Designing a minibinder for a Flavobacterium helix-turn-helix protein

How does a small protein hold a surface where oily side chains lie among charged ones? It has to cover the first kind without stranding the second away from water. That is the problem posed by our target, a helix-turn-helix protein from an unclassified Flavobacterium. Every structure and outcome here comes from computation, not measurement.

Target sequence: MKESSQIQLNAEQFQTEILKKLKAELLELSKNSQLKEPKEILTRQDVAELCQVDISTVNNWKNNGVITAYGLGGRVYYKRSEIEKSMIKIN

Starting binder, 91 residues: SNEKDKEIFEKLVKIIESMFVRLKKIGDPELEAKFEVIRKKLENAGNDIKIIYELLEELLQIVLEELKKSKDEEIKELLLEILYSVIYRLE

The two are predicted to dock like this:
């Protein structure tokens, strides 16, 4: 019987196994050229749409350090992967 | 470790609920019928983290199967965004 050991391992191991399986499935699908990965580099408007908030909220998040903005050639961009992670970490 | 399990539990529930919101926007009644079964199971799951993982796996499988069979590029893009969102939030 592994129920107590399974409870501790299940929390983190379930996350790891789901991640591994999902990444493998997506990699296999991308080899068949059936998929367009979501764009990683987002504008402010893209972030507002992704998070379903007003542009002013995105600006407040940037100015208060809630999200990280990146500059290139005088334009401001955001990384989708970082925005998604921030939504999980905000308590 | 019980407090960590509670945090993981809440994270997984939020991921599943975010998936429901995005899946409903697709507007496909057959797909909606499938994830609505899972949503009702989630409402009755209580605080059982193993059940939450099983529901997330079921929901991910529904999304993956729909992604593989869909011929609509806009629907495929939305489904793919759902899958990458789960990856970003779990990492």

The binder meets the target through helices 1, 3 and 4. Each round makes replacements in the working design, the best binder so far, and is judged against it.

Problem 1. Binder V21 grazes target Q52, L64 rests on target L22 and E25, and R89 pairs with target E84 while touching I88. What does V21K+L64F+R89M do?

Solution. It is predicted to weaken binding, and no reliable arrangement emerges. Losing the salt bridge may contribute, but the replacements cannot be separated.

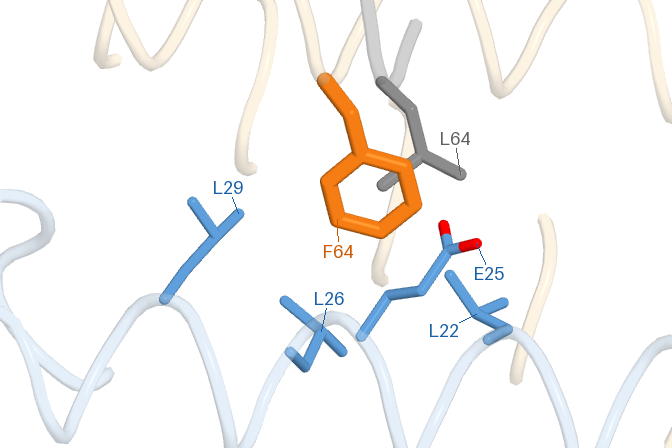
L64F beside target L22, E25, L26 and L29, with the old side chain gray, the new orange and target residues blue. These views use one predicted model apiece and draw its polar contacts as dashes; the text counts only contacts that most of the models share.

Problem 2. Binder L60 touches target L22, Y84 lies against target L26, E37 and P38 and hydrogen-bonds to E37, and E91 pairs with target K23. How does L60Q+Y84F+E91K fare?

Solution. The calculation disfavors it and leaves the geometry uncertain. A polar amide beside leucine and a lysine facing lysine are both plausible costs.

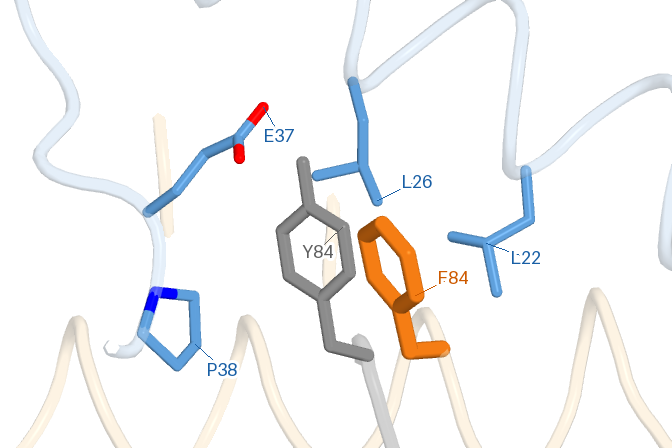
Y84F, overlaid on the earlier pose, near target L26, E37 and P38.

Problem 3. On helix 4, S85 hydrogen-bonds to target E84, the salt-bridge partner of binder R89. What follows from S85D+R89V?

Solution. The pair is predicted to destabilize the complex. No trustworthy structure results, but removing a positive charge and adding a negative one near glutamate probably hurts.

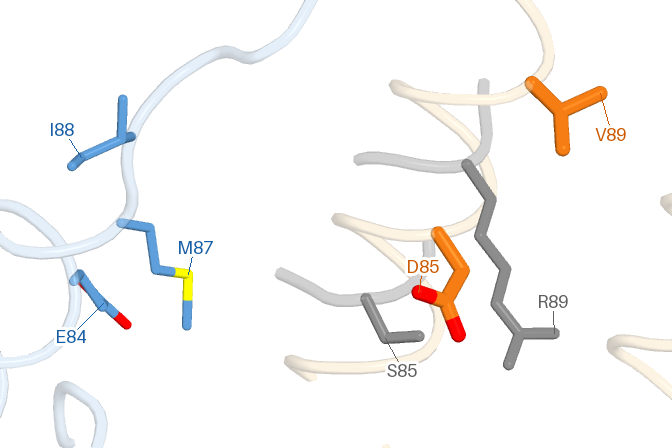
S85D+R89V with target E84, M87 and I88.

Problem 4. K69, on helix 3, has no steady partner, while R89 still engages target E84. What about K69S+R89M?

Solution. Predicted binding weakens, with no dependable placement. Every variant lacking R89 has lost, suggesting that its charge matters, though it never changes alone.

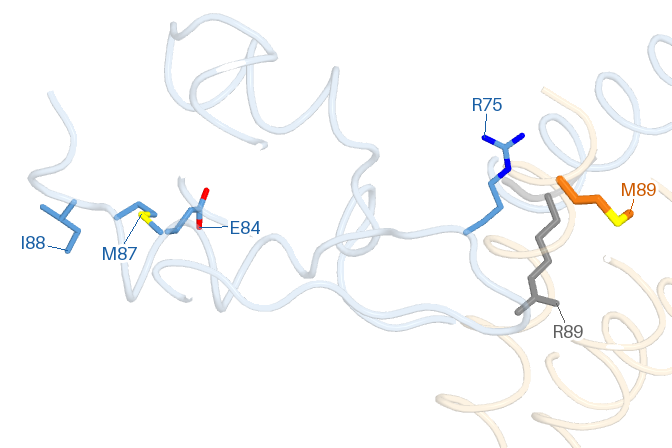
R89M among target R75, E84, M87 and I88.

Problem 5. On helix 4, K76 makes no lasting contact and I87 nestles among target L19, L22 and K23. What should we expect of K76Y+I87N?

Solution. This variant is disfavored by the calculation, its position unresolved. Asparagine likely gives up water for little return between leucines.

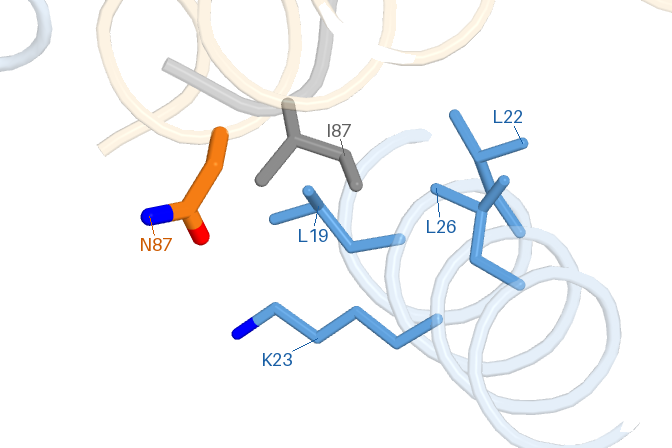
I87N, overlaid on the earlier pose, near target L19, L22 and K23.

Problem 6. S18, on helix 1, lacks a regular partner. Y53, on helix 3, covers target A11, F14, Q15 and I18 and hydrogen-bonds to the A11 backbone. Where does S18I+Y53A lead?

Solution. It is predicted to strengthen binding and becomes the working design. A53 keeps only target F14, and the new isoleucine has no steady contact, but binder D5 and I8 gain target A11 and E12, respectively. Removing the ring may let helix 1 settle closer, although either replacement could be responsible.

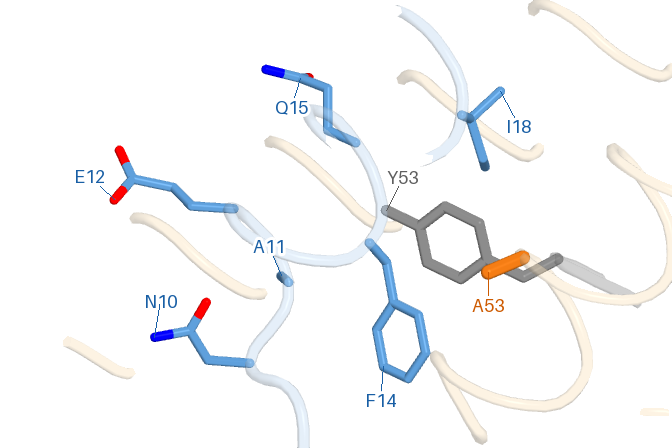
Y53A facing target A11, F14, Q15 and I18.

Problem 7. Binder K25 hydrogen-bonds to target Q52, K68 pairs with target E25 and touches L29, and Y84 covers target L26, E37 and P38. What does K25R+K68R+Y84T bring?

Solution. The calculation strongly disfavors it and finds no clear fit. Both arginines preserve charge, so suspicion falls on the lost aromatic ring.

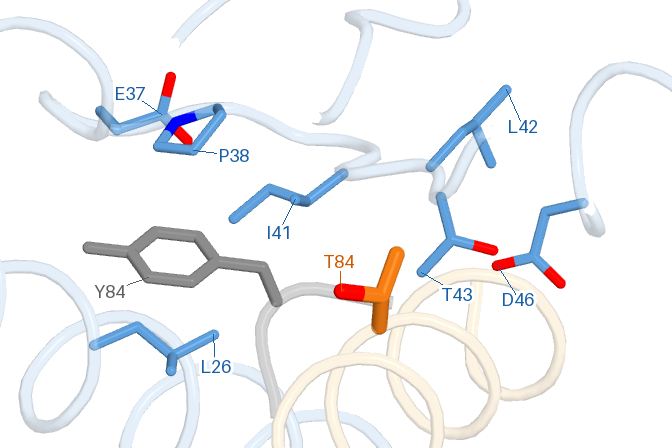
Y84T near target L26, E37 and P38.

Problem 8. I8, on helix 1, touches target A11, E12 and Q15, while Y84 spans target L26 and the following loop. How does I8E+Y84R compare?

Solution. It is predicted to weaken binding greatly. Without a credible structure, we can only infer that charged groups suit these packing positions poorly.

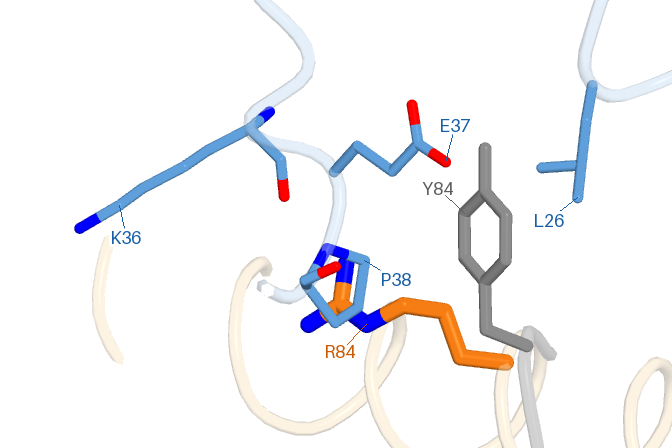
Y84R, overlaid on the earlier pose, near target L26, E37 and P38.

Problem 9. Binder I8 has those same neighbors, and E81, on helix 4, leans on target P38. What happens with I8R+E81I?

Solution. The modelled complex is sharply destabilized and has no settled arrangement. Either charge at position 8 has now accompanied a large loss, hinting at a nonpolar preference.

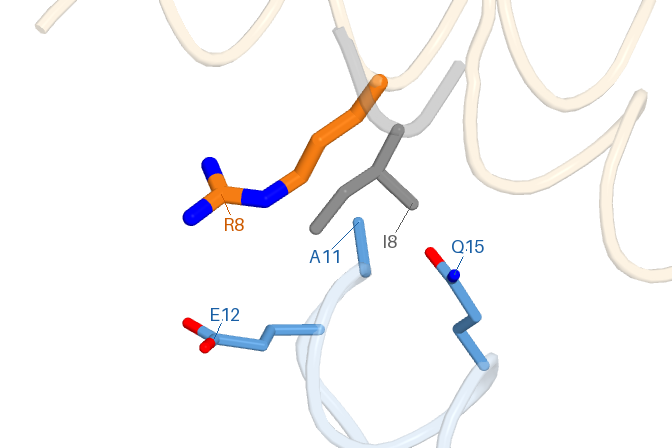
I8R beside target A11, E12 and Q15.

Problem 10. On helix 4, E77 has no consistent contact and S85 hydrogen-bonds to target E84. What comes of E77Q+S85G?

Solution. It is predicted to strengthen binding greatly, and both replacements are kept. Q77 brushes target K36 and P38, and G85 hardly reaches target E84. Binder I18 and R22 gain target M87, and binder I87 gains target L26, while L80 leaves target L35 and K36. Less bulk or less negative charge may let the helices reseat.

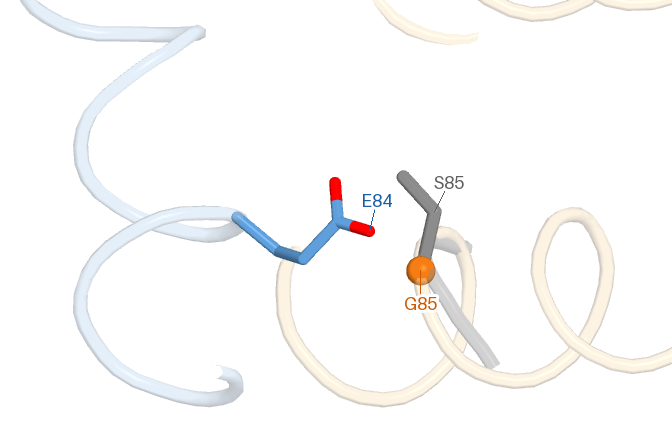
S85G next to target E84.

Problem 11. Binder I87 sits among target L19, L22, K23 and L26, and L90 meets target Q15, I18 and L19. What is the effect of I87M+L90Y?

Solution. The pair is heavily disfavored by the calculation. The methionine loses target L19 and L22, although Y90 retains its neighbors. Hydrogen bonds from binder K11 to target Q15 and from the binder Y88 backbone to target K85 disappear. The longer side chains may wedge the surfaces apart.

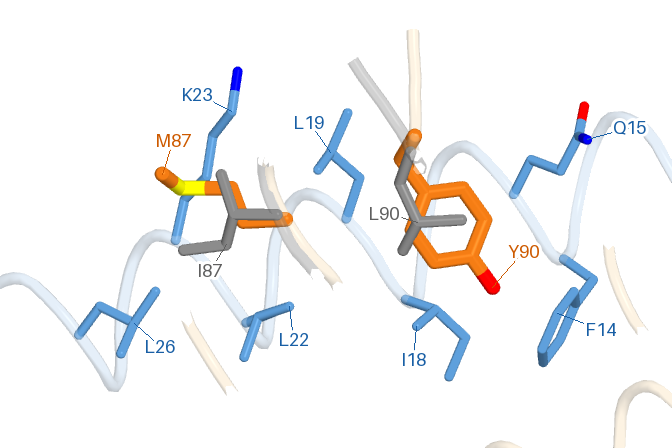
I87M+L90Y against target Q15, I18, L19, L22, K23 and L26.

Problem 12. Binder V21 skims target Q52, K68 engages target E25 and L29, and I87 occupies the same leucine patch. What about V21K+K68R+I87V?

Solution. This set is predicted to stabilize the complex and is carried forward. Binder K21 makes a backbone hydrogen bond to target Q52, R68 keeps the salt bridge, V87 holds target L19, L22 and K23, and R22 gains target L50. Compact, nonpolar valine plausibly fits where asparagine and methionine may not. Notice that V21K and K68R each appeared earlier in a losing combination.

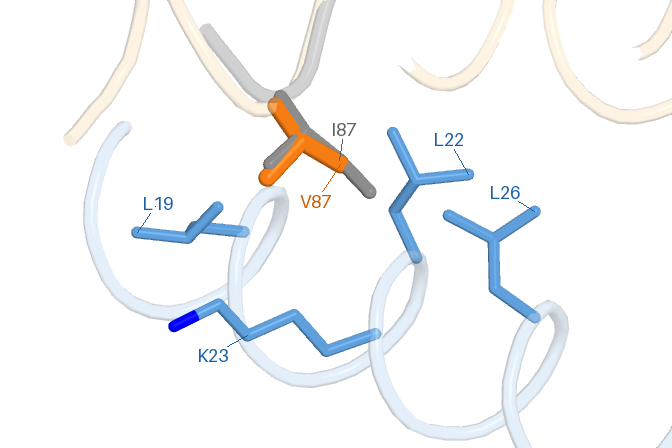
I87V among target L19, L22, K23 and L26.

Problem 13. E57, within helix 3, touches target I18 and pairs with target K21, while binder K76 now contacts target L35. How does E57P+K76L turn out?

Solution. Predicted binding is much weaker, with no convincing placement. Proline removes the salt bridge and lacks the backbone hydrogen a helix needs, making it the likelier cause.

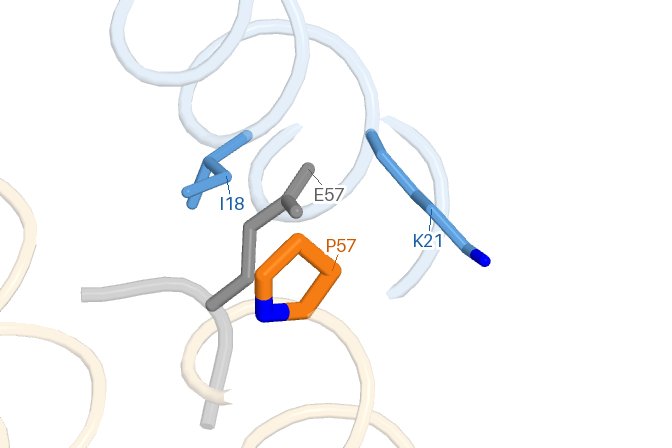
E57P beside target I18 and K21.

Problem 14. Binder K4 rests against target E12, and K50 against target F14. What does K4N+K50N do?

Solution. Predicted binding is essentially unchanged, so the working design stays. N4 adds a hydrogen bond to target E12 while N50 lets go of target F14, and these effects may cancel.

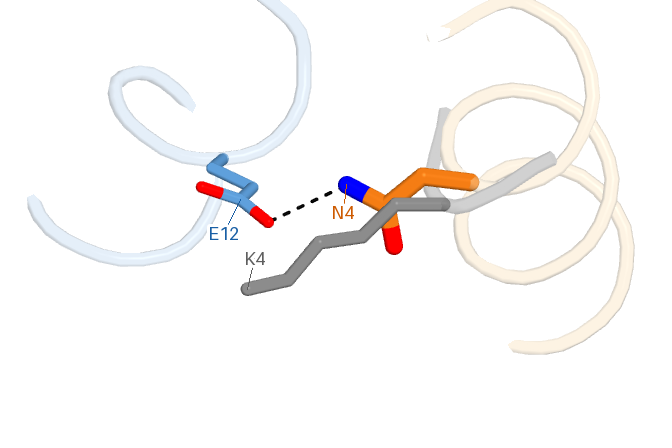
K4N with target E12.

Problem 15. Binder Q77 now hydrogen-bonds to the backbone of target K36, and Y84 still covers target L26, E37 and P38. What follows from Q77L+Y84I?

Solution. It is predicted to destabilize the complex severely, leaving the geometry in doubt. Leucine cannot make that hydrogen bond, and isoleucine may be a poor substitute for a broad ring.

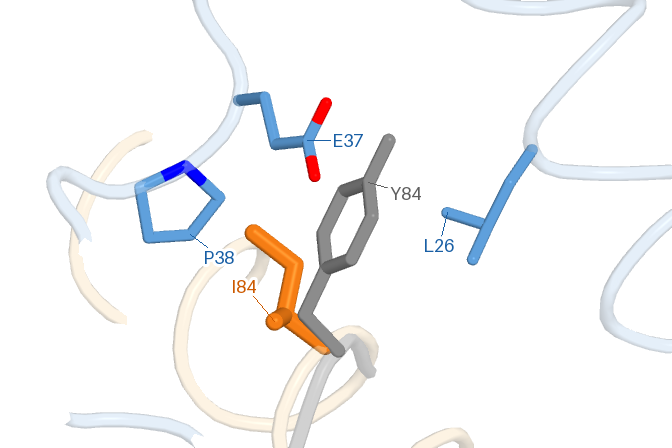
Y84I, overlaid on the earlier pose, near target L26, E37 and P38.

Problem 16. On helix 4, L80 touches target L35, and Y88 lies over target R80, S81 and E84. How does L80T+Y88D fare?

Solution. The calculation favors it, and both replacements stay. D88 forms a salt bridge with target R80 while keeping S81 and E84, and T80 touches target L35 and P38. Binder Y84 gains target L35, though binder E57 loses its salt bridge to target K21. The new charge pair is a likely contributor, but is not tested alone.

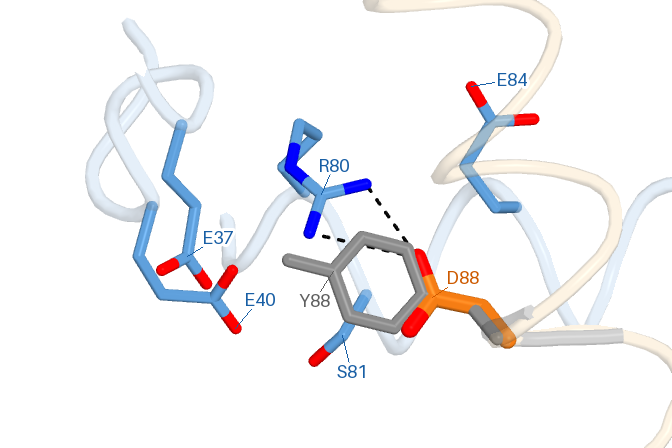
Y88D near target R80, S81 and E84.

The best design overall carries S18I+V21K+Y53A+K68R+E77Q+L80T+S85G+I87V+Y88D. It has a confidently modelled interface and is predicted to bind far more strongly than the start.

Final sequence: SNEKDKEIFEKLVKIIEIMFKRLKKIGDPELEAKFEVIRKKLENAGNDIKIIAELLEELLQIVLEELRKSKDEEIKQLLTEILYGVVDRLE

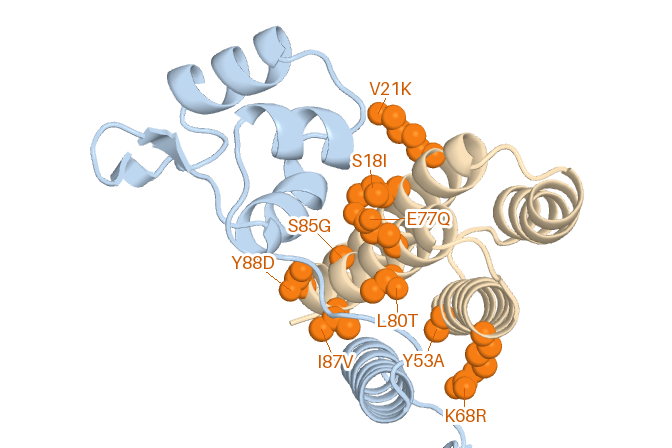
The final complex, with the target pale blue, the binder pale orange and changed side chains as orange spheres.

What, then, does this target want? The predictions favor a nonpolar center, with binder L56, L60, L83, V86, V87 and L90 covering target I18, L19, L22 and L26. They favor keeping isoleucine at binder position 8 and tyrosine at 84, against target L26 and the loop around P38. Around that center they favor complementary charges: binder R22 and R89 with target E84, binder R68 with target E25, binder D88 with target R80, and binder E91 with target K23. Small side chains at binder positions 53, 85 and 87 accompany gains.

The predictions argue against removing binder R89, charging position 8, putting an acid at 85, making 87 polar, enlarging 87 and 90 together, or placing proline within helix 3. Because every round combines replacements, each of these preferences remains an inference.